# Nanobody variants against a GntR family transcriptional regulator

The target was a GntR family transcriptional regulator: MNQASRPQSVDTAPATGRASDAIVSQIQQRILSGELAHNSPLPSERDLMEQFSASRTVIREAVAALASRGFLEAKPRYRPIVRKPGYDTALNSVGSIVELMLRQEDGVRSLFQARVFVERGLVRDAATSATREDIAALKDALAANERAIPESDAFFATDVAFHGVLYRIPQNPLFPTLHAAYASWLAPHWCQMLRSPERNQVNFASHQAIYTAILERDPDAAEEALVTHLDTAWNHVRETFGLD

The starting nanobody, numbered sequentially along its chain: EVQLVESGGGLVQPGGSLRLSCAASGFTFSDAFMSWVRQAPGKGLEWIGRIFQAGVTDYNPSLKSLVTISRDNSKNTLYLQMNSLRAEDTATYYCARFSKSGVAYYYDVGGLDYWGQGTTVTVSS

A model of the two together, with the target as the first chain:
């Protein structure tokens, strides 16, 4: 950007009068509206300078203000990542408190029991209400899960994705947010678990049973398959970490 | 410091093919899950797919017949092969790294903790 032709000098007053405030407001609205998507990179500094006809200093002030307000996750020398405020933000705050409380052995059990409670309802709803598109999404997630059996990190990622479809089927934005919170709270423990293609095969077969019950529109079978699946997963957690 | 640098973009005719590359540095690439994401002008982000350490891939169903993601861990490089390109494939293409937190296991684009600057592909006759 050429600064020589007509620099916009800003002899700024306190924060409430800064030239950057209008830019902050506009970018914030683009984030809230979804024009700038959650977890996407912010447009580059150069792009923003062009879009707003503003100096690098003014753009950096705007970016810093947005980060301070929680709309961006800024890192040195990297493009900031857009963060859309919502249920994720509230659950992440509660999740920090819950994580502290769950450092006890019984905390992991409590979180797992809550997951079973929620997912029993989700799988019954899926068996009665899933659309063709929902069924196709489950089938695709199941296929990815099958391909991942030999690679345990991929298997956990595709496992999370399969269960995640169940959270999206009700079309209530709280459920995907809750799923993200569960995954974040459980991920450190899942990553420490003994993982093998043999255990992955067992879990895949369980996912297949859940899918089949949903496809056949049998909510009782779907719930039974899910509970059996999660009980088996819990037994592996207990064995791995020496829990009762 | 983590860096992801995309390359290989440019102007291409409809029906053509293009391979994008992403050079990675500042982290152990062979341990990372990687993703490609695109954004057409004036549109939202569209997740293309992800690739795990040993090469297992997971694709956006609407794109999986059109794209192939691969990696070369010895060169710290991620690739996106695109075939039979159409005007609607005009977009900025981003390389991104998954965090290994639980968020990375949940969202298609969620949990991407580092993004490249992007490389622009224009499909035009």
């Amino acid at each position: 950007m050429n600064q020589a032709s007509r620099p916009q000098s800003v002899d700024t007053a306190p924060a409430t009068g800064r030239a950057s405030d209008a830019i902050v407001s506009q970018i914030q609205q683009r984030i809230l509206s979804g024009e700038l998507a959650h977890n996407s990179p912010l447009p580059s500094e150069r792009d923003l300078m062009e879009q707003f006809s503003a100096s690098r200093t003014v753009i950096r002030e705007a970016v810093a203000a947005l980060a301070s307000r929680g709309f961006l996750e800024a890192k040195p020398r990297y493009r900031p990542i857009v963060r859309k405020p919502g249920y994720d933000t509230a659950l992440n705050s509660v999740g920090s408190i819950v994580e502290l409380m769950l450092r006890q052995e019984d905390g992991v059990r409590s979180l797992f029991q809550a997951r079973v409670f929620v997912e029993r309802g989700l799988v019954r709803d899926a068996a009665t209400s899933a659309t063709r598109e929902d069924i196709a999404a489950l089938k695709d997630a199941l296929a990815a899960n099958e391909r991942a059996i030999p690679e345990s990190d991929a298997f956990f990622a595709t496992d999370v994705a399969f269960h995640g479809v169940l959270y999206r089927i009700p079309q209530n934005p709280l459920f995907p947010t809750l799923h993200a919170a569960y995954a974040s709270w459980l991920a450190p423990h899942w990553c420490q678990m003994l993982r093998s293609p043999e255990r992955n095969q067992v879990n895949f077969a369980s996912h297949q049973a859940i899918y089949t019950a949903i496809l056949e529109r049998d909510p009782d079978a779907a719930e039974e398959a899910l509970v059996t699946h999660l009980d088996t997963a819990w037994n592996h957690v207990r064995e791995t970490f020496g829990l009762d | 410091e983590v860096q992801l640098v995309e390359s290989g973009g440019g102007l291409v005719q409809p029906g053509g093919s293009l391979r994008l590359s992403c050079a990675a540095s500042g982290f152990t690439f062979s341990d990372a899950f990687m993703s490609w994401v695109r954004q057409a002008p004036g549109k939202g982000l569209e997740w293309i797919g992800r690739i795990f350490q040993a090469g297992v891939t997971d694709y956006n169903p609407s794109l999986k017949s059109l794209v192939t993601i691969s990696r070369d861990n010895s060169k710290n490089t991620l690739y996106l092969q695109m075939n039979s390109l159409r005007a609607e494939d005009t977009a900025t293409y981003y390389c991104a790294r998954f965090s290994k937190s639980g968020v990375a296991y949940y969202y298609d684009v969620g949990g991407l903790d580092y993004w490249g600057q992007g490389t622009t592909v224009t499909v035009s006759s």

All structures and changes in binding described here were predicted by computer, and none was measured experimentally.

## Step 1: Y106V and Y107K

Two neighbouring tyrosines in the binder's CDR3 loop were changed together. Y106 lay against target V160, H179 and A180, while Y107 had no consistent partner.

Predicted affinity was lower, so the starting design remained the baseline. The variant could not be placed reliably on the target. Valine may have been too short to cover this largely nonpolar patch, but its effect could not be separated from that of the lysine.

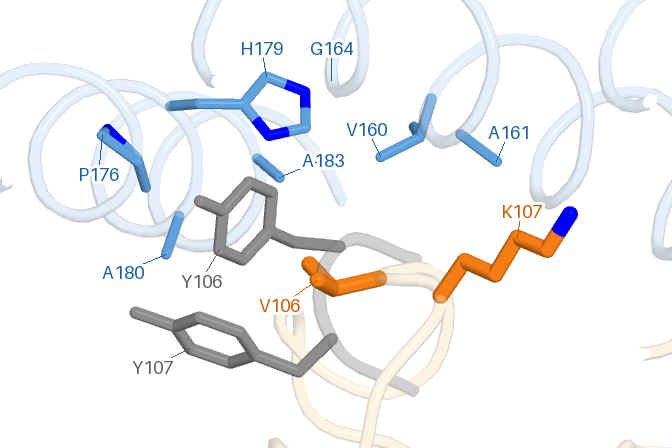
Y106V and Y107K, with old side chains in gray, new ones in orange, and target residues including V160, H179 and A180 in blue. Dashes in these pictures mark polar contacts in a single prediction; the text goes by what most predictions agree on, which may be fewer bonds.

## Step 2: D58N

Binder D58, in CDR2, only grazed target A144, R147 and T158. Asparagine kept its shape but removed its charge.

The change lowered predicted affinity and was dropped. No dependable pose emerged, though a lost attraction to the positive R147 was a plausible cause.

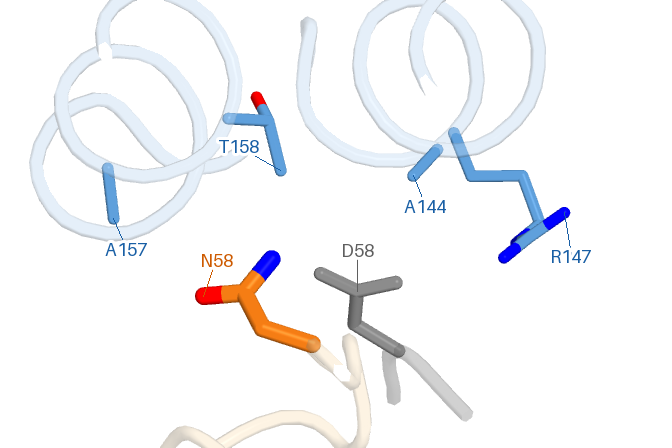
D58N with target A144, R147, A157 and T158.

## Step 3: A54S and K100F

This step paired a serine in CDR2 with a phenylalanine in CDR3. Binder A54 had touched target E151 and shared a backbone hydrogen bond with it, whereas K100 had made no lasting contact.

The pair gave lower predicted affinity and was set aside. Its binding geometry was uncertain, and neither change could be singled out as the cause.

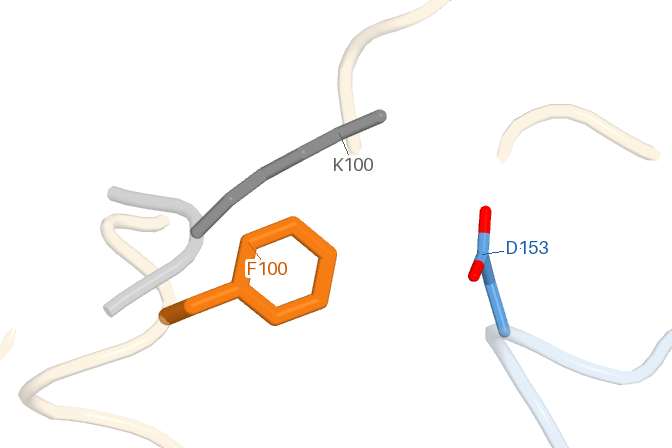
K100F with target D153, the variant overlaid on the earlier design's pose.

## Step 4: V56L

Binder V56, in CDR2, sat among target A148, E151 and A154. Leucine enlarged it by one carbon.

Predicted affinity fell, and valine stayed. The complex was not modelled with confidence, but the longer side chain may have fitted this surface poorly.

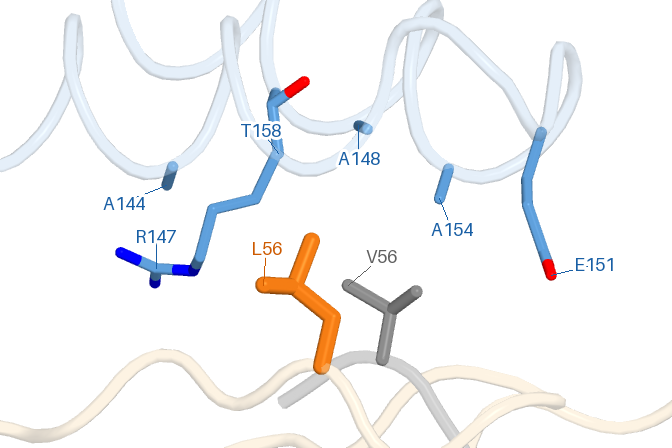
V56L among target residues including R147, A148, E151 and A154.

## Step 5: F52R

Arginine replaced binder F52, a CDR2 residue whose ring rested on target A154 and A157.

Predicted affinity was far lower, and the baseline stood. Although no reliable pose was available, these helical alanines offered a nonpolar surface that probably suited a flat ring better than a flexible, charged chain.

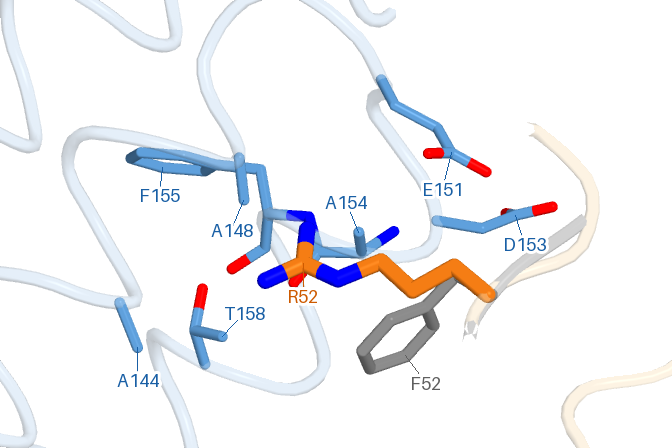
F52R overlaid on the earlier design's pose, with target residues including E151, D153, A154 and T158.

## Step 6: V56A

Binder V56 was shortened to alanine, trimming the side chain that met target A148, E151 and A154.

This too gave lower predicted affinity and was not kept. The pose was again uncertain. Together with the leucine result, it suggested a site matched to the size and branched shape of valine.

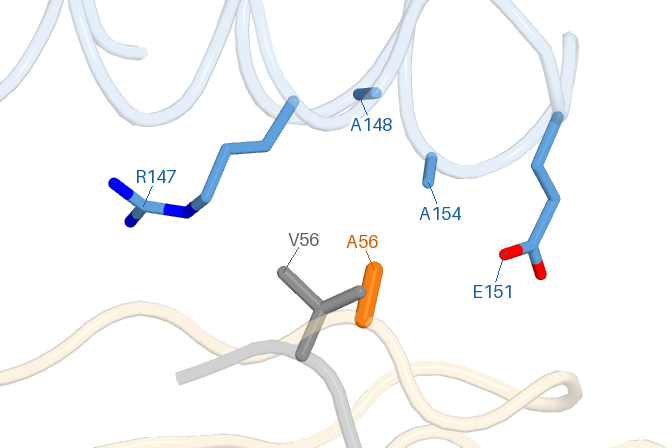
V56A with target R147, A148, E151 and A154.

## Step 7: L112M

Binder L112, a CDR3 residue without a persistent target contact, became the more flexible methionine.

Predicted affinity was higher, and this variant became the baseline. M112 found no regular partner either, but contacts shifted elsewhere. Binder V103 took over from Y105 against target F156 and A157, and binder F52 gained contact with target D153. The benefit was probably indirect, perhaps through a change in how CDR3 settled.

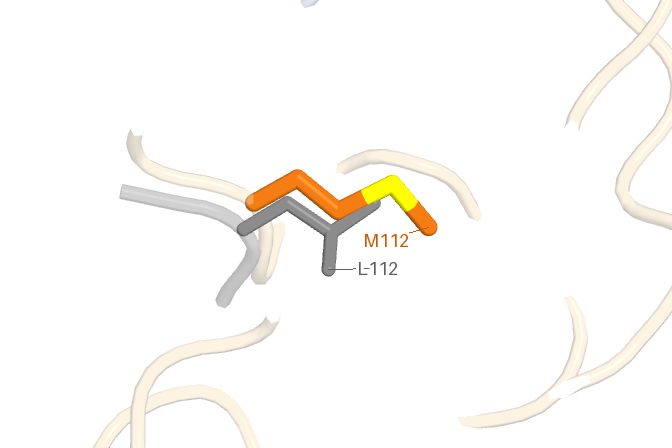
L112M, with no target residue near enough to be drawn.

## Step 8: F33W and A54K

Binder F33, in CDR1, became tryptophan, and A54, in CDR2, became lysine. The former had leaned on target D153, and the latter on E151.

Together the changes raised predicted affinity, and both were carried forward. W33 reached target A157 as well as D153, while K54 preserved the packing and backbone hydrogen bond with E151. Binder L45 lost touch with target S40. The broader ring may have helped by covering more of the helix, but neither change was tested alone.

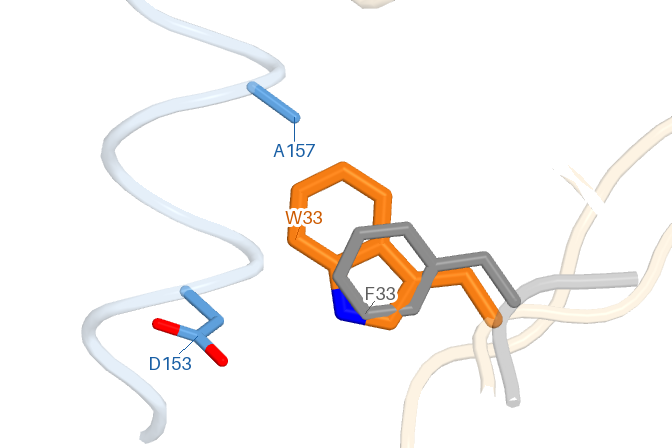
F33W with target D153 and A157.

## Step 9: Y114W

At the end of CDR3, binder Y114 lay against target Y78. It was exchanged for tryptophan.

Predicted affinity was essentially unchanged, so the baseline kept tyrosine. W114 still met Y78, while binder Y105 lost a contact with target A180. Either aromatic ring appeared adequate beside this target loop.

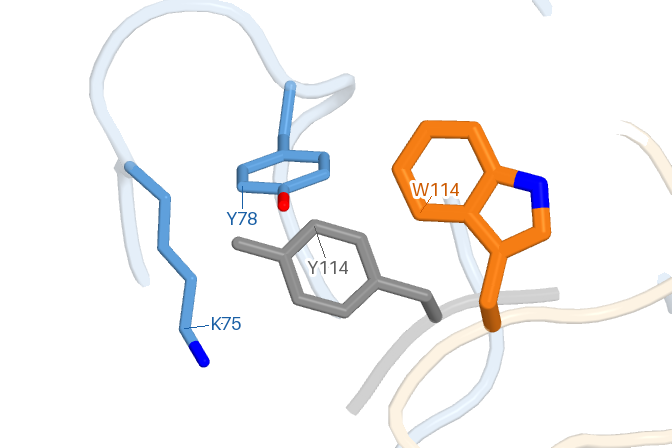
Y114W with target K75 and Y78.

## Step 10: F52Y

Binder F52 now touched target D153, A154 and A157. Tyrosine added only a hydroxyl to its ring.

Predicted affinity dropped sharply, and the change was discarded. Y52 remained on both alanines but no longer touched D153. As with arginine, a polar group may have been costly here, since burying a hydroxyl without a partner sacrifices its hydrogen bonds to water.

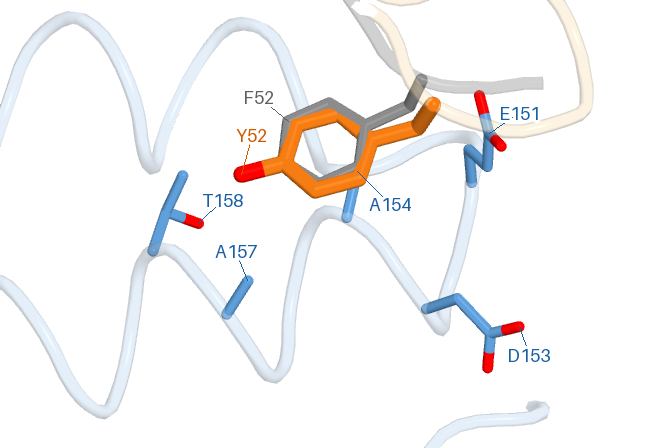
F52Y with target E151, D153, A154, A157 and T158.

## Step 11: F52S

Serine at binder position 52 removed the ring that covered target D153, A154 and A157.

The result was a far lower predicted affinity, and phenylalanine was retained. No trustworthy pose was obtained. Arginine, tyrosine and serine differed widely in size but were all more polar than phenylalanine, which pointed to a need for nonpolar bulk.

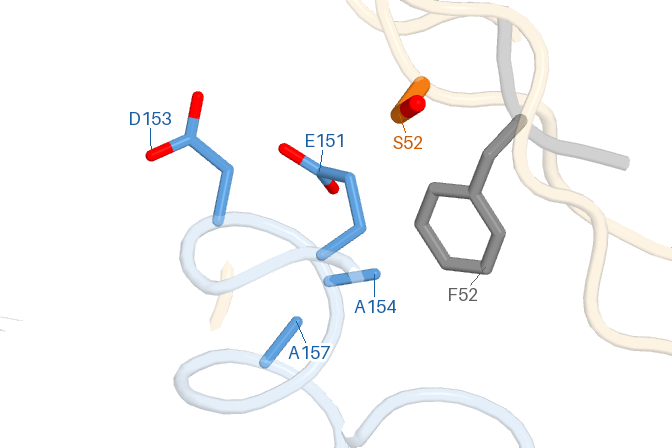
F52S with target E151, D153, A154 and A157.

## Step 12: V56L

Leucine was tried at binder position 56 in the updated baseline, where valine still contacted target A148, E151 and A154.

Once more predicted affinity was lower, and valine stayed. L56 touched target R147 and A148 but left E151 and A154, and binder F52 parted from target D153. This supported the inference that leucine could not occupy valine's niche.

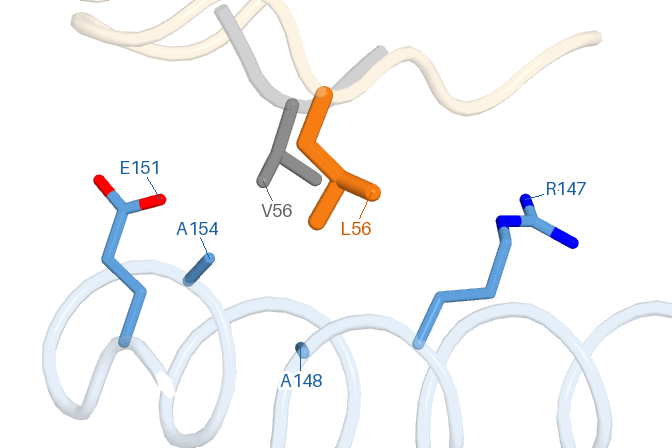
V56L with target R147, A148, E151 and A154.

## Step 13: G110D

Binder G110, in CDR3, made a backbone hydrogen bond to target N39. Aspartate introduced a charged side chain there.

The variant had lower predicted affinity and was not adopted. D110 hydrogen-bonded to target Y87 instead, while binder V103 lost target A157 and binder Y105 lost target A180. Glycine may have allowed a loop conformation worth more than the new bond.

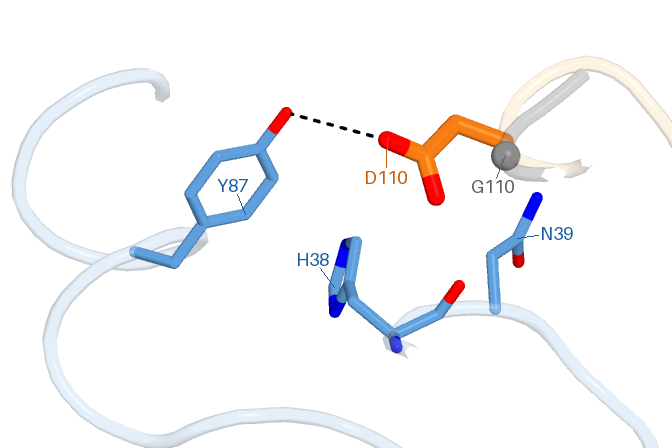
G110D with target H38, N39 and Y87.

## Step 14: G102N

Another CDR3 glycine, binder G102, had no stable contact with the target. It became asparagine.

Predicted affinity rose, and the change joined the baseline. N102 only brushed target N39, and binder F52 lost its contact with target D153. These contacts did not explain the gain.

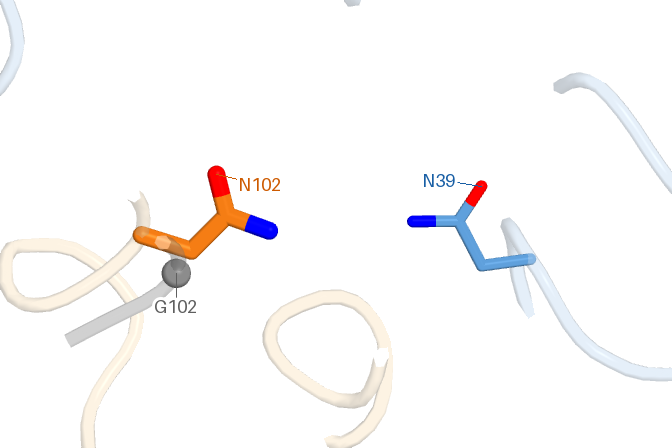
G102N with target N39.

## The design with F33W, A54K, G102N and L112M

The step 14 variant ranked highest, with a confidently modelled interface and far higher predicted affinity than the start.

Its sequence was: EVQLVESGGGLVQPGGSLRLSCAASGFTFSDAWMSWVRQAPGKGLEWIGRIFQKGVTDYNPSLKSLVTISRDNSKNTLYLQMNSLRAEDTATYYCARFSKSNVAYYYDVGGMDYWGQGTTVTVSS

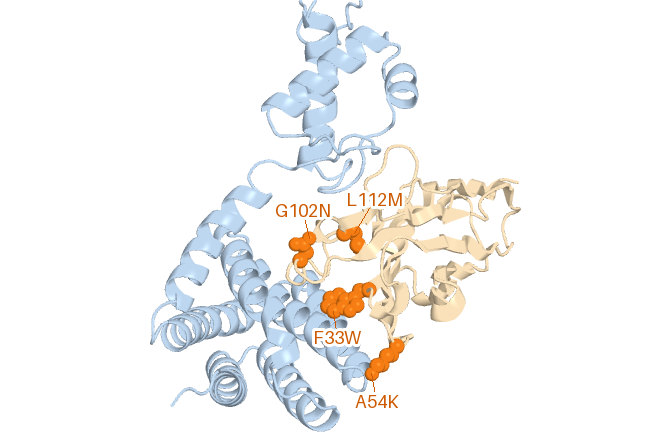
The whole final complex, with the target in pale blue, the binder in pale orange and side chains that differ from the start as orange spheres.

## What the predictions favored

The predictions favored a closely fitted CDR2 against the target stretch from R147 to A157. Binder position 52 was the most sensitive tested, preferring phenylalanine over target A154 and A157. Position 56 preferred valine to a larger or smaller residue, and position 58 preferred aspartate, which in the final model formed a salt bridge with target R147. Binder Q53 and K54 made backbone hydrogen bonds to target E151, and the broad ring of W33, favored jointly with K54, covered target D153 and A157.

CDR3 supplied mostly nonpolar packing, with V103 through Y107 spread over a target surface that included Y87, F156, V160, A161 and A180. Methionine at 112 and asparagine at 102 were favored despite little direct contact, while position 114 accepted tyrosine or tryptophan. The changes to avoid were polar or charged residues at 52, resizing at 56, loss of charge at 58, aspartate in place of G110, and the pairs Y106V with Y107K and A54S with K100F.